Student: How does an antibody grip a patch where exposed tryptophan and proline rings lie among acidic side chains, mostly on loops? That is the problem posed by this DUF503 domain-containing protein from Planctomycetota.

The target sequence is: MLKVGILQLHIEIPWAESLKDKRSVIKSIKDKTRRRFNVSISEFDNLDVPNGASLAIVMAGTDAKYILGALDKFRETMREWPEANLIDHQVEIL

The starting antibody Fv is: VH: QVQLVQSGAEVKKPGASVKVSCKASGYTFTNYFMNWMRQAPGQGLEWMGWILPYNGKTKYADKFQGRVTFTLDTSISTAYMELSRLRSDDTAVYYCARALYGGQGFPAYWGQGTLVTVSS VL: DVVMTQSPLSLPVTLGQPASISCRSSQSLLLTKYYNYLHWYLQKPGQSPQLLIYKASYRASGVPDRFSGSGSGTDFTLKISRVEAEDVGVYYCMQSLKAPHTFGQGTKLEIK

A model of the two together, with the target as the first chain:
Amino acid sequence: MLKVGILQLHIEIPWAESLKDKRSVIKSIKDKTRRRFNVSISEFDNLDVPNGASLAIVMAGTDAKYILGALDKFRETMREWPEANLIDHQVEIL
Amino acid sequence: QVQLVQSGAEVKKPGASVKVSCKASGYTFTNYFMNWMRQAPGQGLEWMGWILPYNGKTKYADKFQGRVTFTLDTSISTAYMELSRLRSDDTAVYYCARALYGGQGFPAYWGQGTLVTVSS
Amino acid sequence: DVVMTQSPLSLPVTLGQPASISCRSSQSLLLTKYYNYLHWYLQKPGQSPQLLIYKASYRASGVPDRFSGSGSGTDFTLKISRVEAEDVGVYYCMQSLKAPHTFGQGTKLEIK
């Protein structure tokens, strides 16, 4: 049975003063994520806000526990990033 | 265990400078914002700015108008705040405070405070 | 600058009774439409401030569950469900969305 995990991350980038600053951080997050996880990742809201971002991470599979575990592992790596702070998240399995 | 230990109290004359140290332990120094605040006697809290050791970026409150500088010595996990051209209304307790998580810019773990008295 | 206005500035409370402190910002503190950059601190007599609530509603580690925060946008509330003697001190709200980051004036909580 198809399962789809959706993780929404809401992040701040307190030092960012421009969209260029933000794009650099978002690119780094996307690159590191794609290297470690088989997921789709994109910014879905507040695209013109230089010091904040909302990211969607989507994983398809057949095992909901595996999907949740992988998304949880990814979320925990974000908590210690020096340049961006995870301020909230929502997770859903469809 | 996060710990921030600040340098001792100072007495200065108007026009001088002061440099307050904040030695950090119990965490990876470069990964967390260090905030600086002050509190004049009997008054509320005032944010002075932050520094992110990871990339050296700083933000200063406009009020300090080029008078404040945040610096670091990462080899000894120590942050410094230097305030120049001191005036009597700079008399306050000065605090360093680390952010709660990496990437956050608000204070969570506070040092014990350093009283700076400016008097002629 | 974002102005943070607390009320009341003085709050005498009977032990065991609830207390409520209001904080209003001159601008919305909602980042990305999901989170409010409003934090609450307690400074007990003779001590450094301590973080109580961050991002409007999250309790910091070690903070008793009688403390709760709520609100969004420009209006925020800190509630203490049953005031204890150890809750005496000055409560500050603080915004961290816009530089310079700014604190409210403080609310002095006292046992009457």

Tutor: It has to cover nonpolar surface while leaving the charged groups either solvated or paired. All structures and effects here come from a model's assessment of the predicted interface, not from measurement. HC and LC mark the binder's heavy and light chains, numbered sequentially along each chain and not by an antibody scheme.

Student: HC Y54, in CDR-H2, rests against target P82 and E83. What does HC Y54K do?

Tutor: It is predicted to weaken binding, so the starting design remains the parent sequence. Lysine might seem a natural partner for target E83, but the mutant has no reliable bound structure in which to check that. Losing the ring against target P82 is a plausible cost.

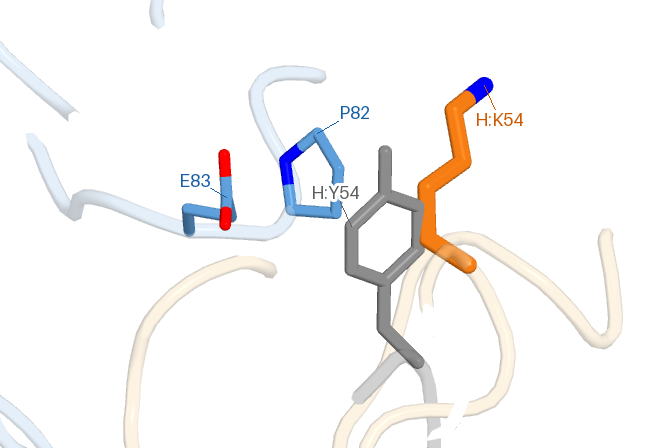
HC Y54K beside target P82 and E83, with the old side chain in gray, the new one in orange and target residues in blue. These views use one predicted model apiece and draw its polar contacts as dashes; the text follows the consensus of the predictions, so the two can differ.

Student: In the same loop, HC L52 only grazes target W15 and P82. How does HC L52V fare?

Tutor: It ranks worse and is set aside. Its placement on the target is uncertain, so I can only suggest that valine, one carbon shorter, pulls back from a surface that leucine just reaches.

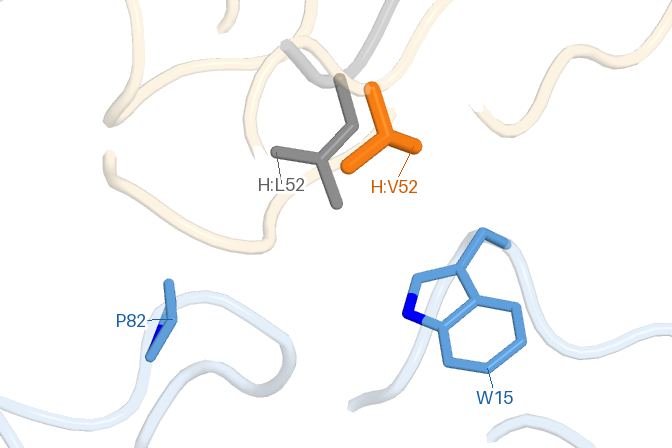
HC L52V with target W15 and P82.

Student: HC F33, in CDR-H1, lies against target P14 and W15. What about HC F33I?

Tutor: The calculation strongly disfavors it and gives no dependable pose. Isoleucine is still hydrophobic, but its branched shape is probably a poor substitute for a flat face against proline and tryptophan rings. Phenylalanine stays.

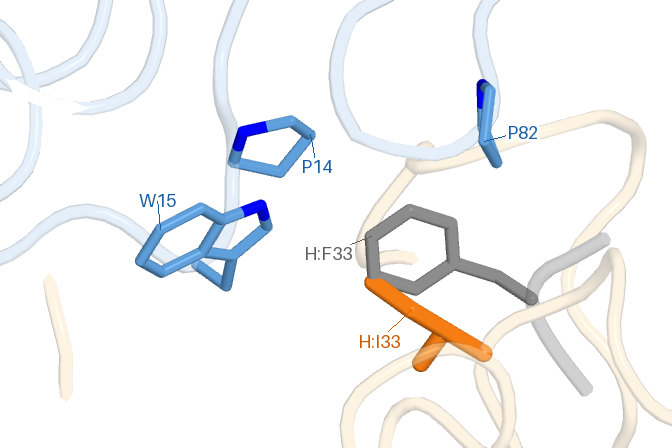
HC F33I with target P14, W15 and P82.

Student: In CDR-H3, HC G105 makes only glancing contact with target P14. What happens with HC G105T?

Tutor: The modelled interface improves greatly, and this mutant becomes the parent sequence. The threonine itself just brushes target W15, but the antibody settles differently. LC L31 and LC Y37 now meet target P14, while LC T32 leaves target N46. The benefit seems indirect: threonine restricts the backbone more than glycine and may favor a loop shape that brings the light chain onto that proline.

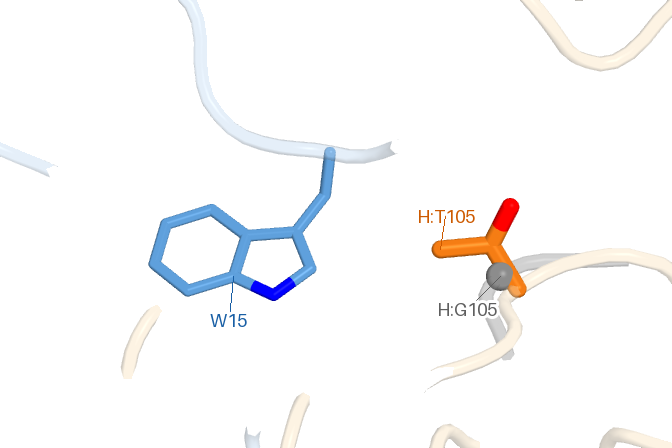
HC G105T near target W15, with the earlier binder superimposed on the new pose.

Student: LC Y34, in CDR-L1, now sits against target I87. Does LC Y34W change anything?

Tutor: It ranks about the same, so tyrosine is retained. Tryptophan also leans on target I87, which suggests that either ring serves and the extra area adds little.

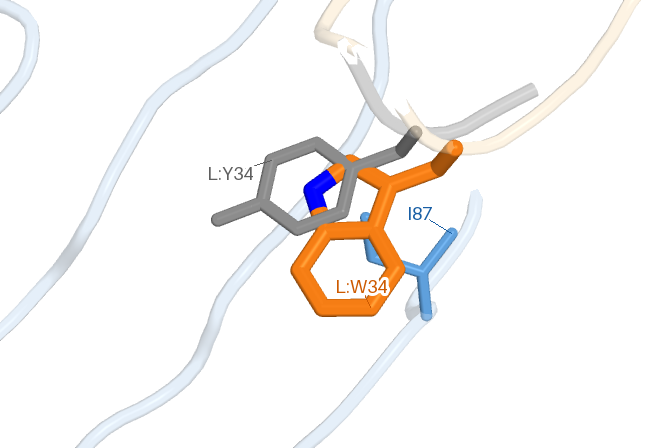
LC Y34W with target I87.

Student: HC G102, in CDR-H3, skims target W81, P82, A84 and N85. How does HC G102P do?

Tutor: It is expected to enhance affinity and joins HC G105T in the parent sequence. The proline rests on target E80, and its backbone hydrogen-bonds to target N85, although HC G103 gives up a backbone hydrogen bond with target W81. The ring probably both adds contact surface and holds this flexible loop in a suitable shape.

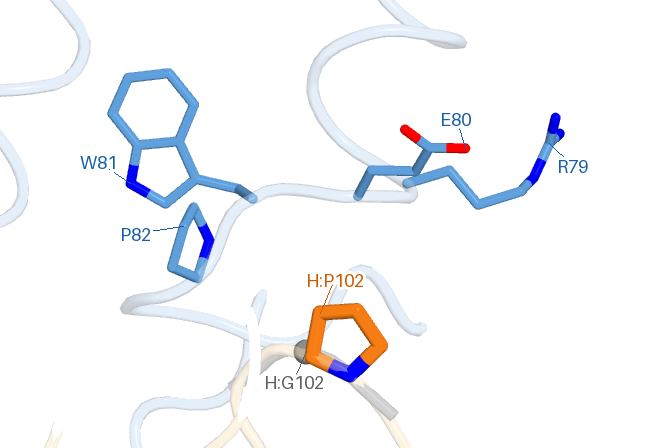
HC G102P with target R79, E80, W81 and P82.

Student: In this parent sequence, the partner of HC F33 is target W15. What if HC F33Y adds a hydroxyl?

Tutor: That swap is disfavored by the calculation and is not kept. Tyrosine contacts target P14 and hydrogen-bonds to the backbone of target W15, and the binder moves. HC W50 and HC T105 gain target P14, and LC L31 gains target I87. However, HC L52 leaves target P82, and HC P102 loses both target E80 and N85. Satisfying the hydroxyl may draw the antibody away from that side of the site.

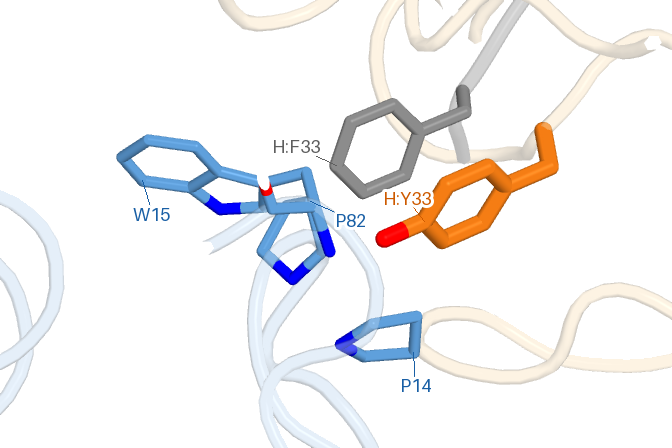
HC F33Y with target P14, W15 and P82.

Student: HC N55, in CDR-H2, is at the very edge of contact with target E83. What does HC N55R give?

Tutor: It ranks worse, so asparagine stays. Arginine does lie along target E83 and form a salt bridge, but HC L52 loses its contact with that glutamate, and the backbone bond from HC P102 to target N85 disappears. The new charge pair apparently fails to repay the disturbance around it.

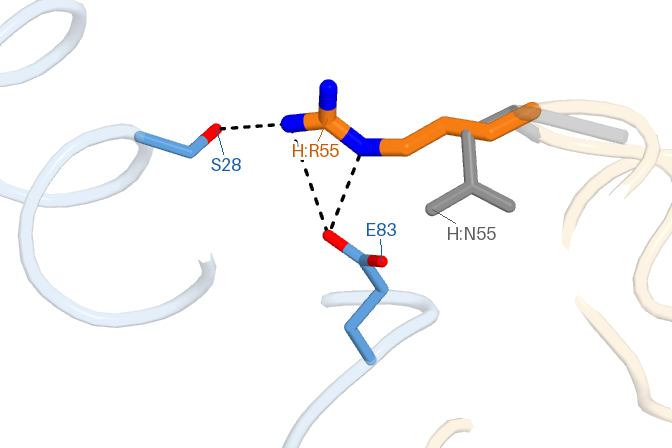
HC N55R with target S28 and E83.

Student: HC G103, in CDR-H3, shares a backbone-to-backbone hydrogen bond with target P82. What is the effect of HC G103R?

Tutor: The modelled interface deteriorates sharply. Arginine spreads across target P82 through N85, with hydrogen bonds to N85 and the backbones of target W81 and A84. Meanwhile, HC L52 comes off target P82 and E83, and HC P102 comes off target E80. Glycine, which is retained, probably allows a close backbone approach that a large side chain disrupts, however well connected that side chain looks.

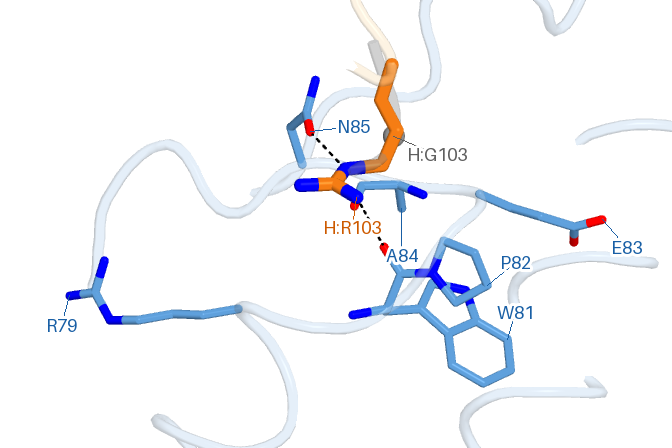
HC G103R with target R79 and the stretch from W81 to N85.

Student: Back at HC F33, against target W15, how does the larger ring of HC F33W fare?

Tutor: It is expected to reduce affinity and is dropped. Tryptophan keeps the contact with target W15 and adds a hydrogen bond to the backbone of target P82. Yet HC L52 loses target E83, and HC P102 loses its bond to target N85, so the extra bulk may nudge the neighboring loops.

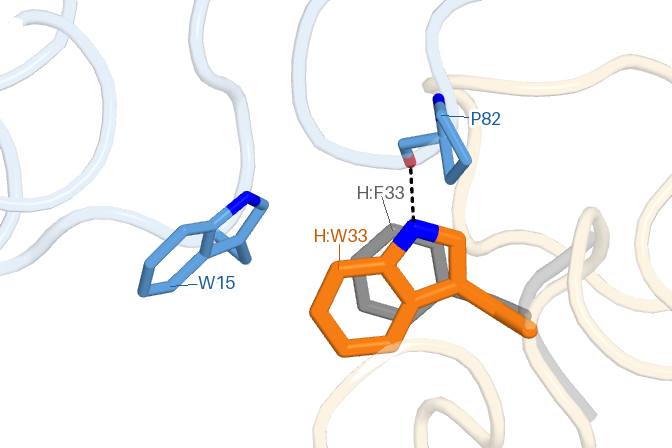
HC F33W with target W15 and P82.

Student: HC Y54 still covers target P82 and E83. What about HC Y54L?

Tutor: It ranks far worse, and tyrosine remains. Leucine reaches target P82 but no longer E83. Taken with the lysine mutant, this suggests that the position needs a broad ring spanning both residues, which neither a positive charge nor an aliphatic group replaces.

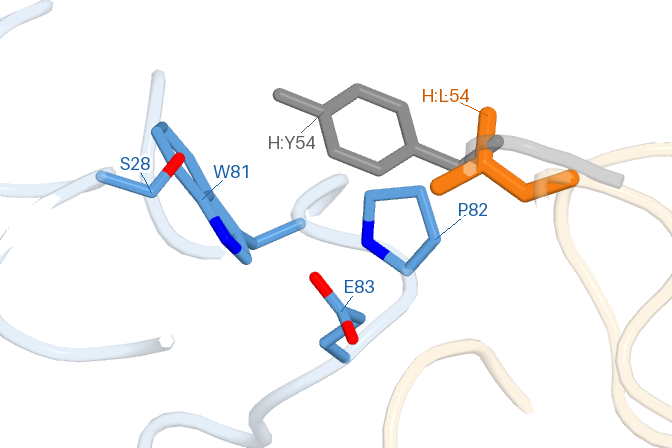
HC Y54L with target S28, W81, P82 and E83.

Student: And HC F33D, which puts an acid where the ring meets target W15?

Tutor: Binding is predicted to weaken greatly, so the parent sequence stands. No trustworthy pose emerges to show contacts. Aspartate presumably removes the ring packing while bringing a charge that is costly to bury on a nonpolar patch.

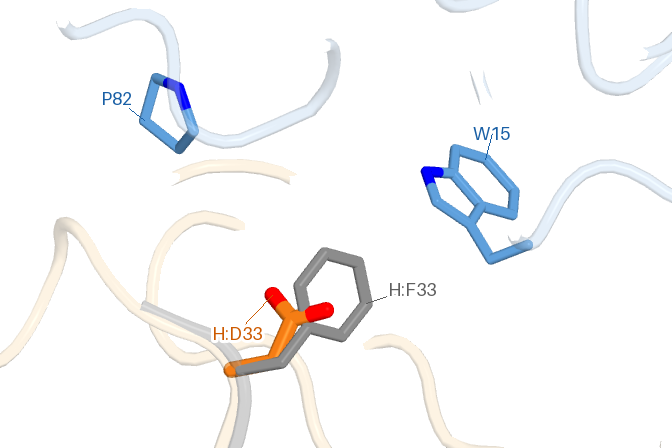
HC F33D near target W15 and P82, with the mutant superimposed on the earlier design's pose.

Student: HC Y101, in CDR-H3, has only a faint contact with target N85. What does HC Y101E do?

Tutor: It is favored by the calculation and is carried forward with HC G102P and HC G105T. Glutamate hydrogen-bonds to target N85, and LC T32 picks up target N51. A carboxylate is a good acceptor for an asparagine amide, so the gain may come from trading an underused ring for a specific polar contact, even on this acidic surface.

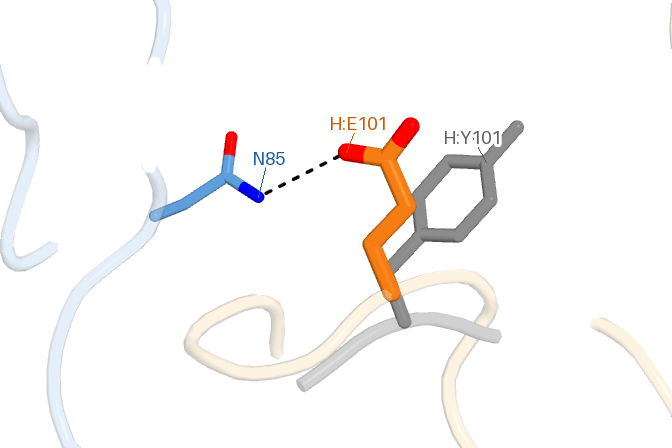
HC Y101E with target N85.

Student: HC L52 now sits squarely against target P82. How does HC L52V behave in this parent sequence?

Tutor: It is expected to reduce affinity substantially, and leucine stays. Valine makes no consistent contact with the target, and HC Y54 loses target E83, although HC K57 gains a salt bridge there. As with the earlier valine mutant, insufficient reach is the likely explanation.

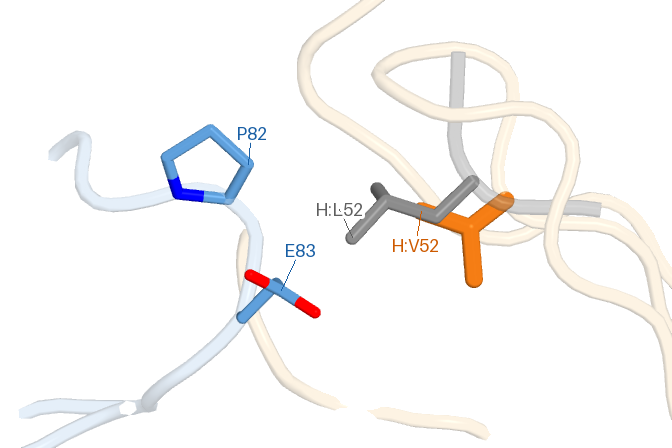
HC L52V with target P82 and E83.

Student: What if HC L52K replaces that leucine on target P82 with something longer and charged?

Tutor: The calculation strongly disfavors it. Lysine forms a salt bridge with target E83 in place of the proline contact. HC N31 also gains a hydrogen bond to target E80, and HC T105 meets target W15. These additions seem unable to make up for the lost nonpolar cover on target P82, so leucine is kept.

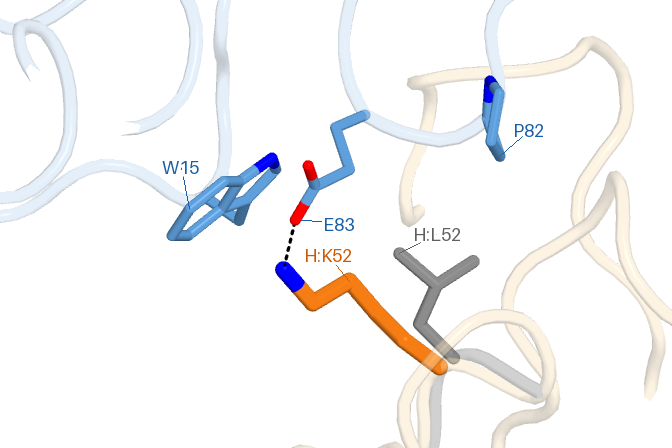
HC L52K with target W15, P82 and E83.

Student: HC G103 still has its backbone bond to target P82. How does HC G103Y compare?

Tutor: It ranks far worse and is discarded. Tyrosine lies on target A84 and N85, and the antibody changes position. Some contacts form elsewhere, but HC L52 loses target P82, HC E101 loses target N85 and HC P102 loses target E80. Like the arginine mutant, it suggests there is little room here for bulk.

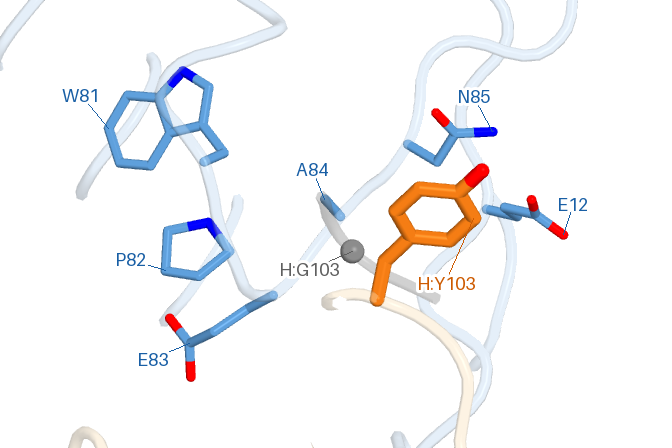
HC G103Y with target E12 and the stretch from W81 to N85.

Student: HC P102 touches target E80 and bonds through its backbone to target N85. What happens with HC P102M?

Tutor: The modelled interface deteriorates markedly, so proline remains. Methionine preserves both interactions and adds target W81, so the local contacts do not explain the result. Farther away, LC L31 loses target P14 and LC T32 loses target N51. Since proline outranks both glycine and methionine, its backbone constraint may be what matters.

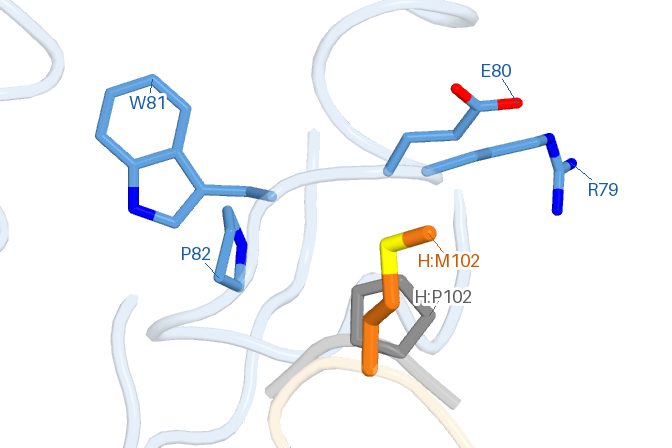
HC P102M with target R79, E80, W81 and P82.

Student: HC F33 still rests on target W15. What does HC F33Y do with HC E101 present?

Tutor: It is predicted to weaken binding considerably and is not adopted. Tyrosine again meets target P14 and bonds to the backbone of target W15 as the binder repositions. HC E101 trades its bond to target N85 for a salt bridge with target R79, while HC L52 and HC P102 leave target P82 and E80, respectively. The hydroxyl again seems to steer the antibody into a less favorable arrangement.

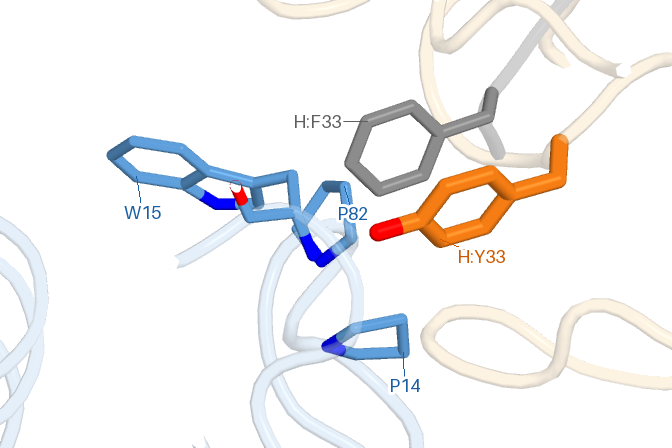
HC F33Y in the HC E101 background, with target P14, W15 and P82.

Student: Which design ranks best overall?

Tutor: The one carrying HC Y101E, HC G102P and HC G105T, all in CDR-H3. It ranks far better than the start, and its interface is predicted with confidence.

Its sequence is: VH: QVQLVQSGAEVKKPGASVKVSCKASGYTFTNYFMNWMRQAPGQGLEWMGWILPYNGKTKYADKFQGRVTFTLDTSISTAYMELSRLRSDDTAVYYCARALEPGQTFPAYWGQGTLVTVSS VL: DVVMTQSPLSLPVTLGQPASISCRSSQSLLLTKYYNYLHWYLQKPGQSPQLLIYKASYRASGVPDRFSGSGSGTDFTLKISRVEAEDVGVYYCMQSLKAPHTFGQGTKLEIK

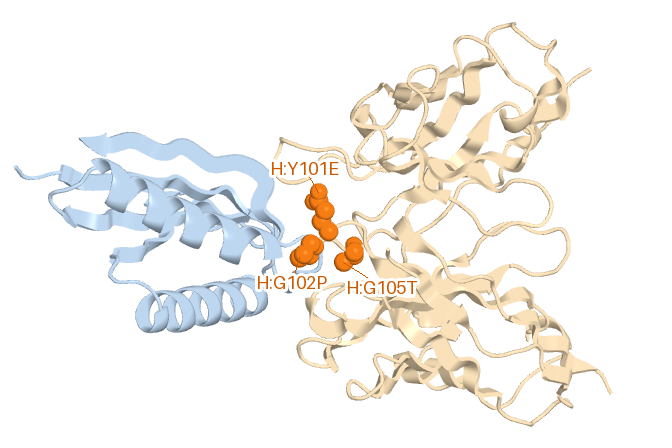
The final complex, with the target in pale blue, the binder in pale orange and the side chains of HC Y101E, G102P and G105T as orange spheres.

Student: What does this target want from a binder, then?

Tutor: The predictions favor well-fitted nonpolar cover for its exposed rings: phenylalanine at HC 33 on target W15, leucine at HC 52 on target P82, and tyrosine at HC 54 across target P82 and E83. In CDR-H3, they favor glutamate at HC 101 to accept a hydrogen bond from target N85, glycine at HC 103 to meet the backbone of target P82, and proline at HC 102 and threonine at HC 105, probably to shape the loop.

Other modelled contacts surround that core, though no swap tests them. HC W50 and HC K57 lie on target W15, HC K59 pairs with target E17, LC L31 and LC Y37 cover target P14, and LC Y37 and LC K55 make polar contacts with target E12. At LC 34, tyrosine and tryptophan rank alike.

The predictions argue against bulk at HC 103, shortening HC L52, removing the ring at HC 33 or HC 54, and enlarging HC F33, even by a hydroxyl. They also disfavor adding a positive charge near target E83 at the expense of existing packing. On this site, they favor new contacts that leave the hold on target W15, P82 and N85 intact.